# Fitting a nanobody to a DUF317 domain-containing protein

How does a binder grip a surface where greasy, polar and charged groups lie side by side? That is the problem posed by our target, a DUF317 domain-containing protein from Streptomyces mirabilis. The site spans several strands and their adjoining loops, and any polar group that a binder covers there needs compensation for the water it gives up.

Here is the target: MNGEALRLREWQLGPGQPTLVLEQFSAEEFNLIVDDRADVHFSSKDGRFYLGWFPLGRPGTDGQGWKIADTGTATVRGYHLSFDTETPADIVAAAVARVLETSPRL

And here is the starting nanobody: DVQLVESGGGLVHPGGSLRLSCAASGRLSDNYTVGWFRQAPGKDREFVAAIILRVDVSYYADSVQGRFTISRDNDKNSVYLQMNSLKPEDTAVYYCAAVYGLIVGTSVSSFAYWGRGTQVTVSS

This is the structural model for those sequences.
């Protein structure tokens, strides 16, 4: 019988630096609004993509810190994603980077 | 194409409230952004409020923040503008506007479809 203890993973925790996400959006391609709550809203100029950052949690939610949405096309439905305020920004950044990579600039 | 019809305008005393409705022809998909603009006599049309339906995100002009609330009917056929603590400066024709897309924008050029407007008059 193998009596070795299970190896434990060190799981990433803490919200980290939101700039890892926010720096991926240029003013040439995206519009930006920062509202009175300091929430940050990006939309692509073609209207296809939205990212919101809610540092204090989105009102009316249970701690939603990030929201991502895509409209889709006439033939393929869009999607949305959300992450808690405690989600490491580096995880959110990886998701955003993947979205932008698979939706190349024409 | 989208046809928009505003209703709920009228005459109200300062400090009063009104709720405007914007009804869309057919069903507005969640991929629309819907806004309200207003135009006072002798002035340019100006942004009031918008809602990005897909993400249920609302944003407002500074002049109405805290007094006006934009919202969507659960049946997704109408958008409302609740206007509280009305002032004479809010007197204008109010226009509903819509555009396909997840739009963070406050200019007239950001919106594609427009209603004919409804008059709001705030007066003693």
């Amino acid at each position: 019988m193998n009596g070795e203890a299970l190896r434990l993973r060190e799981w990433q925790l803490g919200p980290g630096q939101p700039t890892l996400v926010l720096e991926q959006f240029s003013a040439e391609e995206f519009n930006l609004i920062v509202d009175d709550r300091a929430d940050v809203h990006f939309s692509s100029k073609d209207g296809r993509f939205y990212l919101g950052w809610f540092p204090l949690g989105r009102p009316g939610t249970d701690g939603q810190g990030w929201k991502i949405a895509d409209t889709g096309t006439a033939t393929v439905r869009g999607y949305h994603l959300s992450f808690d305020t405690e989600t490491p920004a580096d995880i959110v950044a990886a998701a955003v980077a993947r979205v932008l990579e698979t939706s190349p600039r024409l | 194409d989208v046809q928009l019809v505003e209703s709920g305008g009228g005459l109200v005393h300062p400090g009063g409230s009104l709720r405007l409705s914007c009804a869309a022809s057919g069903r507005l998909s969640d991929n629309y952004t819907v806004g309200w603009f207003r135009q006072a006599p002798g002035k340019d049309r100006e942004f009031v409020a918008a809602i990005i339906l897909r993400v249920d995100v609302s944003y407002y002009a500074d002049s109405v923040q805290g007094r006006f609330t934009i919202s969507r009917d659960n049946d997704k056929n109408s958008v409302y503008l609740q206007m509280n603590s009305l002032k004479p400066e809010d007197t204008a024709v109010y226009y509903c506007a819509a555009v396909y897309g997840l739009i963070v924008g406050t200019s007239v050029s950001s919106f594609a479809y427009w209603g004919r407007g409804t008059q709001v008059t705030v007066s003693s």

Residues are numbered sequentially along each chain, without an antibody numbering scheme. All the structures and binding effects that follow are computed, and none is measured. Each mutant is built on the best design so far, which we call the parent sequence.

1. We begin with Val104Thr in CDR3. The valine rests against target Ile33, His41, Ser43 and Tyr50, and its backbone hydrogen-bonds to Ser43. The predicted interaction loses strength against the parent sequence. Threonine keeps those contacts and even adds a hydrogen bond to Ser43, but that bond probably does not repay the cost of burying a hydroxyl. Valine stays.

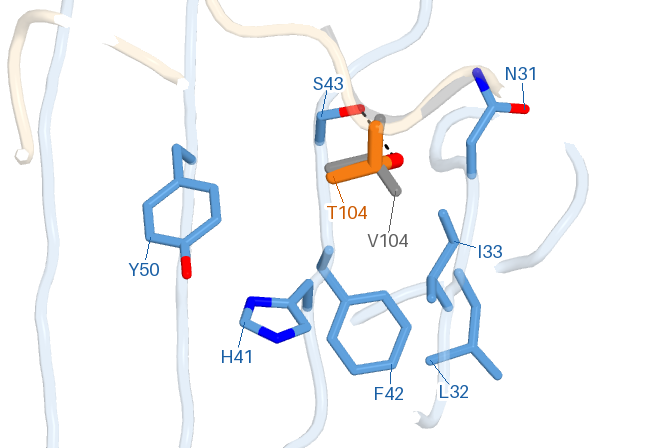
Val104Thr is shown with the old side chain in gray, the new one in orange, and target residues, including Ile33, His41, Ser43 and Tyr50, in blue. Dashes in these pictures mark polar contacts in a single prediction; only those that persist from model to model count as bonds in the text.

2. Ile52Asn/Gly105Asp alters two loops. Ile52 in CDR2 lies against target Tyr50, while Gly105 in CDR3 just grazes target Ile33. According to the prediction, this mutant binds far worse than the parent sequence. It cannot be placed reliably on the target, so we have no new contacts to read. Lost nonpolar packing or a crowded aspartate could be responsible, and both replacements are dropped.

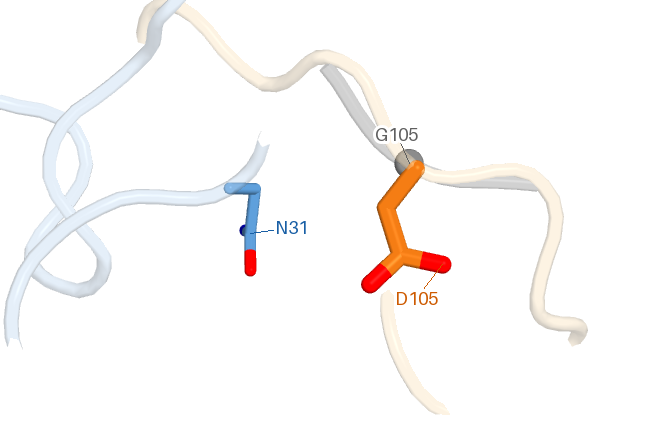
The Gly105Asp replacement is shown with target Asn31.

3. Val55Trp enlarges a CDR2 residue that touches target Tyr50 and Lys67 and hydrogen-bonds through its backbone to target Arg58. Predicted affinity falls sharply relative to the parent sequence. No trustworthy binding arrangement emerges, perhaps because the indole is too large for the space, and we keep valine.

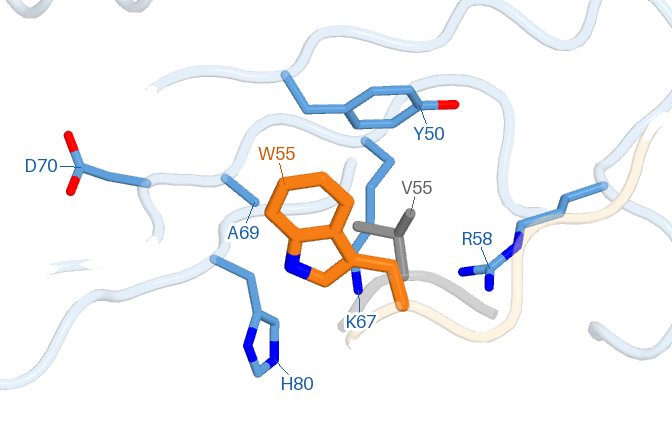
Val55Trp is shown among target Tyr50, Arg58, Lys67, Ala69, Asp70 and His80.

4. Tyr59Arg replaces a CDR2 ring that leans on target Ile33. In the model, the binder bearing it performs like the parent sequence. Arginine touches Ile33 and also target His41. Some packing appears elsewhere, while binder Val104 loses its backbone bond to target Ser43. The gains and losses may cancel, and tyrosine is retained.

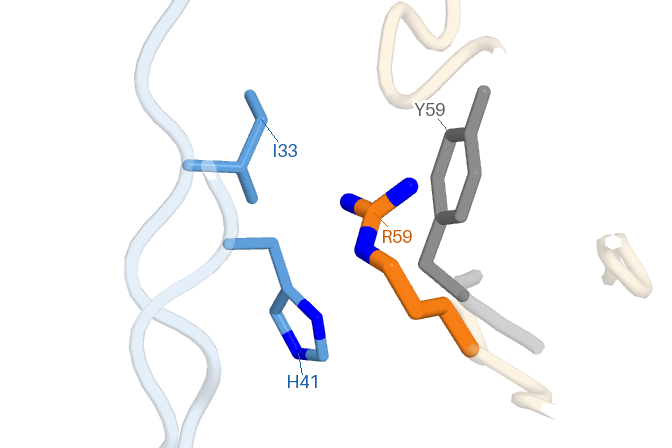
Tyr59Arg is shown beside target Ile33 and His41.

5. Val108Pro changes a CDR3 residue with no persistent contact with the target. The computed interaction keeps about the strength it has in the parent sequence. Proline makes no lasting contact either, which plausibly explains why it is tolerated. It is not carried forward.

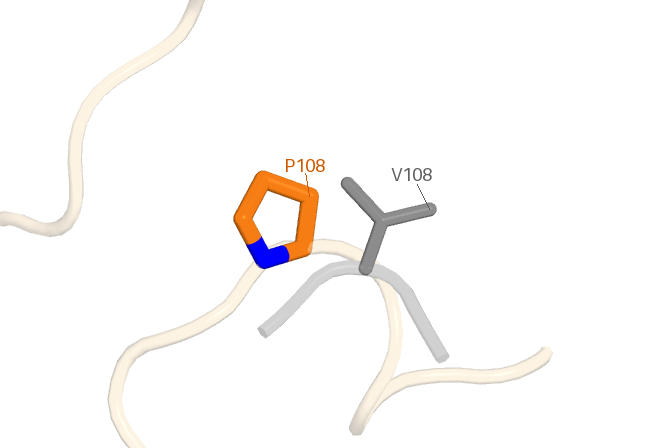
Val108Pro is shown with no target residue near enough to draw.

6. Now consider Arg54His/Ile103Arg. Arg54 in CDR2 hydrogen-bonds to the backbone of target Gly78, and Ile103 in CDR3 only brushes target Ser43 and Gly47. According to the prediction, this mutant binds better than the parent sequence. His54 sits against target Thr71 and His80 and hydrogen-bonds to the latter. Arg103 lies on target Gly47 and bonds to the backbone of target Lys45. These gains apparently outweigh the losses, which include a bond from binder Asn31 to target Thr71. We cannot divide the credit, and both replacements enter the parent sequence.

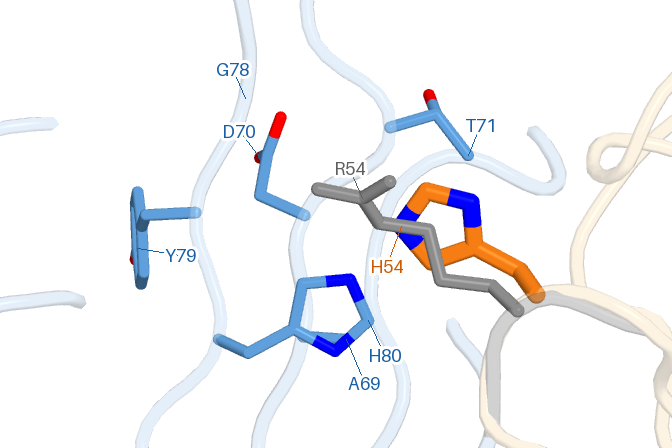
Arg54His is shown with nearby target residues, including Thr71, Gly78 and His80.

7. Tyr59Phe removes the hydroxyl from the CDR2 ring beside target Ile33. Modelled affinity falls relative to the parent sequence. The ring still meets Ile33, but binder Val57 loses touch with target Phe54 and Arg58, and binder Asp62 with target Asp36. Since arginine is tolerated here, a polar tip may matter, although the contacts show no partner for the hydroxyl. Tyrosine stays.

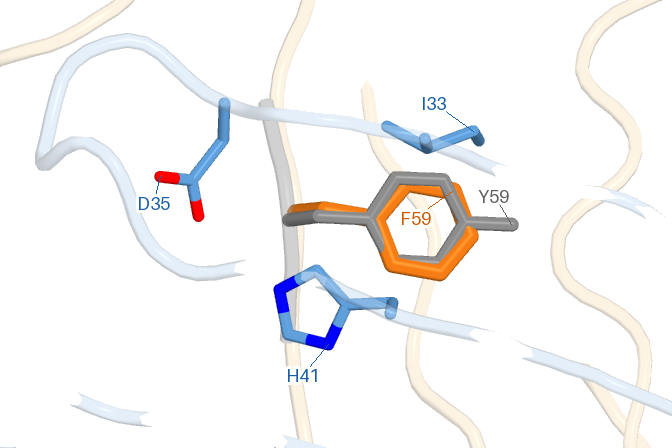
Tyr59Phe is shown with target Ile33, Asp35 and His41.

8. Arg103His exchanges the CDR3 arginine that touches target Gly47 and bonds to the backbone of target Lys45. This binder is predicted to underperform the parent sequence. Histidine keeps the Gly47 contact but loses the hydrogen bond, suggesting that it takes a long donor to reach that backbone. We keep arginine.

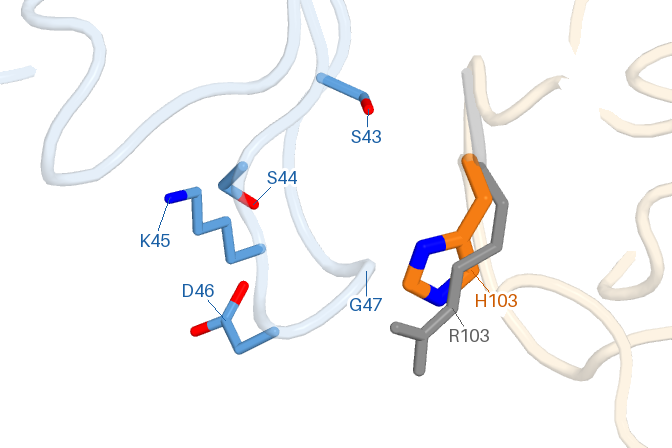
Arg103His is shown along the target stretch from Ser43 to Gly47.

9. Leu102Asn puts an amide in place of a CDR3 leucine that contacts target Phe49, Tyr50, Ala69 and Thr71 and pairs backbone to backbone with target Gly47. The predicted interaction is about as strong as that of the parent sequence. Asparagine retains the Gly47 bond and the Tyr50 contact, and adds hydrogen bonds to target Ser43 and the backbone of target Arg48. Polar bonds seem to make up for lost packing, and leucine remains.

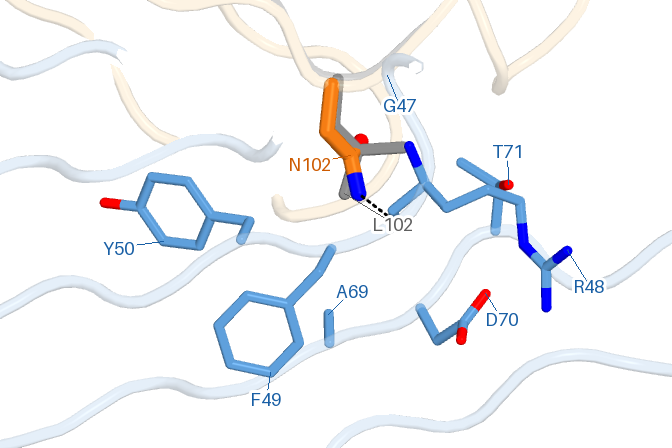
Leu102Asn is shown between target Gly47 to Tyr50 and Ala69 to Thr71.

10. Ile52Ser/Val57Trp changes two CDR2 residues that rest on target Tyr50, with Val57 also touching target Phe54 and Arg58. The prediction has this mutant binding far worse than the parent sequence, with no dependable structure for the complex. Shrinking one side chain while enlarging another may spoil the fit around Tyr50, though either replacement alone might do so. Neither is kept.

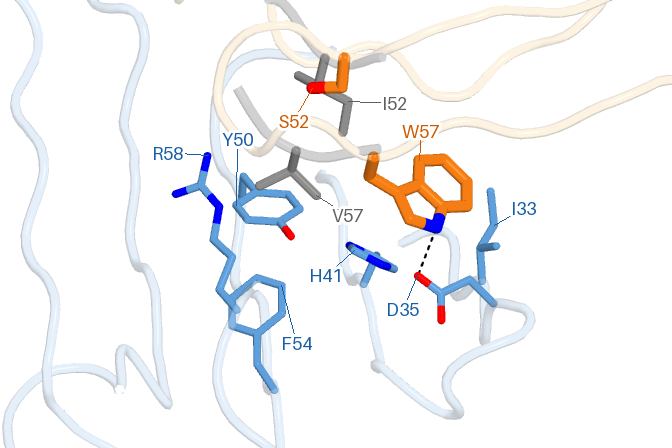
Ile52Ser/Val57Trp is shown with target residues including Tyr50, Phe54 and Arg58.

11. His54Tyr replaces the CDR2 histidine that contacts target Thr71 and hydrogen-bonds to target His80. Predicted affinity rises relative to the parent sequence. Tyrosine spreads across target Ala69, Asp70, Thr71 and His80, and trades the His80 bond for one to the Asp70 backbone. The larger ring probably covers this patch more fully, and Tyr54 joins the parent sequence.

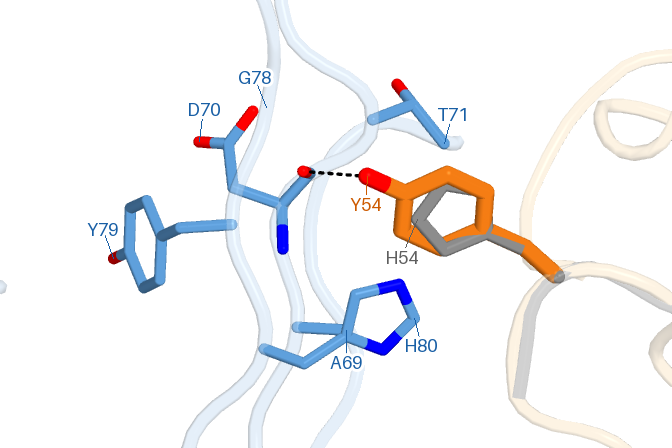
His54Tyr is shown with target Ala69 to Thr71 and Gly78 to His80.

12. Tyr54Met swaps that ring, which lies across target Ala69, Asp70, Thr71 and His80, for a flexible thioether. In the model, this binder underperforms the parent sequence by a wide margin. Methionine touches the same residues but lacks the Asp70 bond, and binder Val57 loses contact with target Phe54 and Arg58. A rigid ring with a polar group appears to suit this patch better, so tyrosine stays.

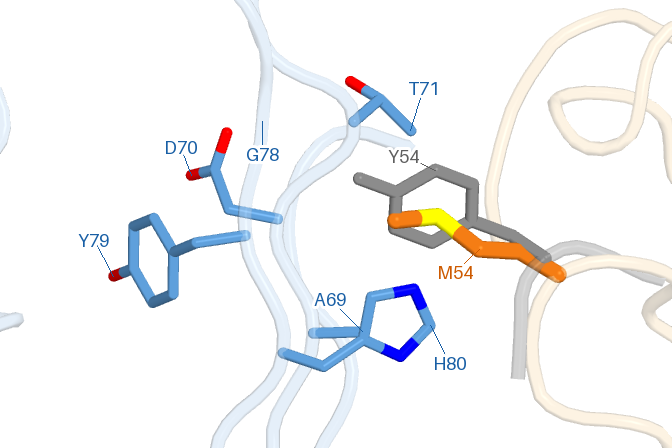
Tyr54Met is shown with target residues including Ala69, Asp70, Thr71 and His80.

13. Val57Tyr introduces a ring where the CDR2 valine meets target Tyr50, Phe54 and Arg58. The computed interaction loses a great deal of strength against the parent sequence. Tyrosine hydrogen-bonds to target Asp35 and His41 but gives up Tyr50 and Arg58. Binder Val55 also parts from target Lys67, and binder Val104 from target His41. The extra bulk likely disturbs more packing than the new bonds can repay, and valine is retained.

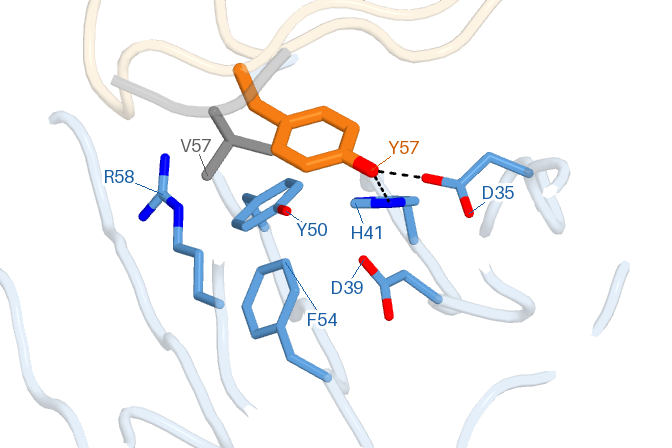
Val57Tyr is shown with target residues including Asp35, His41, Tyr50, Phe54 and Arg58.

14. Leu102Phe revisits the CDR3 leucine, which now touches target Arg48, Phe49, Tyr50, Ala69 and Thr71 and bonds through its backbone to target Ser43 and Gly47. According to the prediction, this mutant binds far worse than the parent sequence. Phenylalanine keeps the packing partners and adds target Asp70, but the Ser43 bond disappears and binder Tyr54 leaves target Thr71. Given the earlier tolerance of asparagine, size or shape is the likely trouble. Leucine stays.

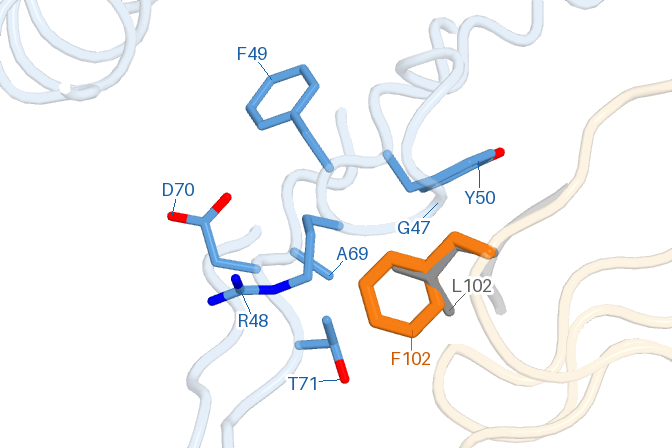
Leu102Phe is shown with target Gly47 to Tyr50 and Ala69 to Thr71.

15. Tyr54Met/Leu102Met changes a CDR2 residue and a CDR3 residue that share target Ala69 and Thr71 as partners. Expected affinity falls relative to the parent sequence. Met54 touches only target Thr71 and His80, while Met102 keeps much of leucine's packing but loses the bond to target Ser43. The drop is milder than with Tyr54Met alone, so Met102 may partly compensate, though the contacts do not explain how. Neither is adopted.

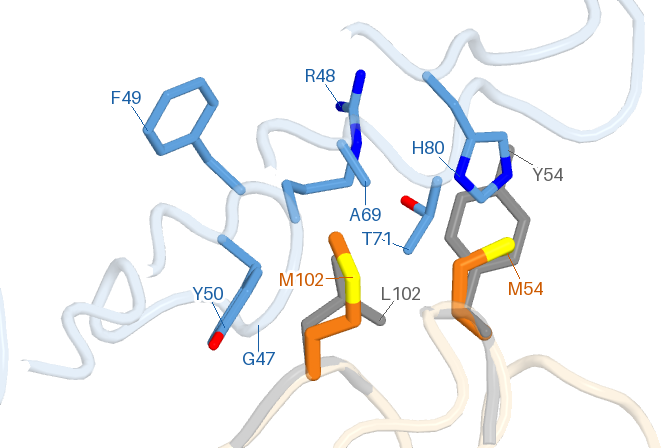
Tyr54Met/Leu102Met is shown with target residues including Gly47, Tyr50, Ala69, Thr71 and His80.

16. Thr106Asp places a charge where a CDR3 threonine only skims target Ile33. The binder bearing it is predicted to outperform the parent sequence. Aspartate settles against Ile33, and binder Tyr59 gains contact with target His41. The loop may seat more closely, but no salt bridge or hydrogen bond explains a preference for aspartate. Asp106 is carried forward.

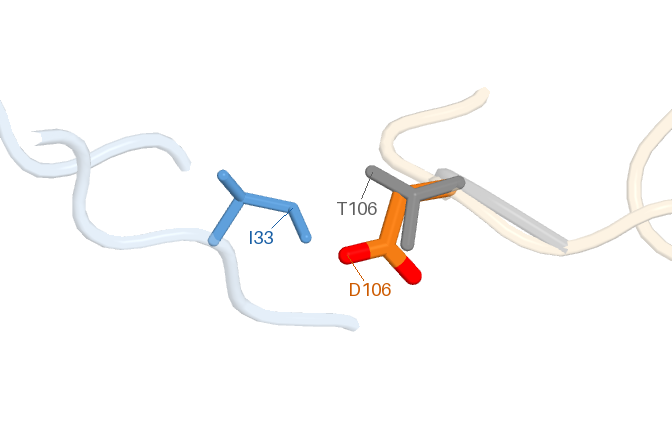
Thr106Asp is shown beside target Ile33.

The best design overall carries Arg54Tyr/Ile103Arg/Thr106Asp. It is predicted to bind far better than the starting nanobody, and its interface is modelled with confidence.

Its sequence is: DVQLVESGGGLVHPGGSLRLSCAASGRLSDNYTVGWFRQAPGKDREFVAAIILYVDVSYYADSVQGRFTISRDNDKNSVYLQMNSLKPEDTAVYYCAAVYGLRVGDSVSSFAYWGRGTQVTVSS

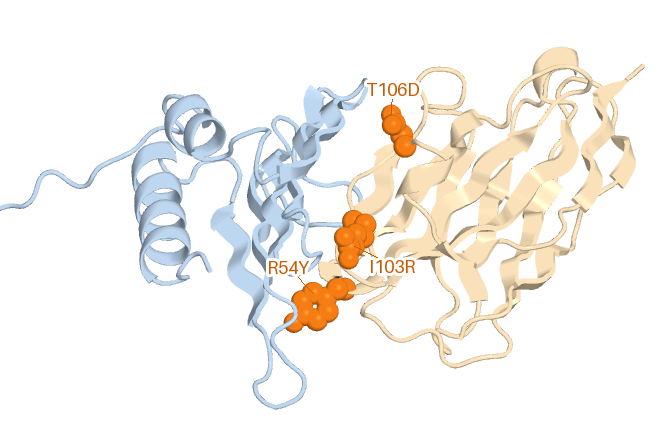
The whole final complex is shown with the target in pale blue, the binder in pale orange, and the side chains that differ from the start as orange spheres.

So what does this target want from a binder? At the center, the predictions favor compact nonpolar side chains, with binder Ile52, Val55, Val57, Leu102 and Val104 gathered around target Tyr50. Hydrogen bonds from the binder's backbone to target Ser43, Gly47 and Arg58 accompany that packing. Position 102 also accepts asparagine, which brings hydrogen bonds of its own.

Around that center, the predictions favor tyrosine at binder position 54 to cover target Ala69, Thr71 and His80. Its bond to target Asp70 is absent from the final model, so the ring may matter more than that bond. They also favor a long donor, arginine, at binder position 103, aspartate at 106, and a polar-tipped side chain at 59.

The things to avoid, by the same predictions, are large aromatics at binder positions 55, 57 and 102, methionine at 54, and a hydroxyl at 104. On this surface, an added hydrogen bond is no guarantee of better predicted binding, especially where it disturbs close nonpolar packing.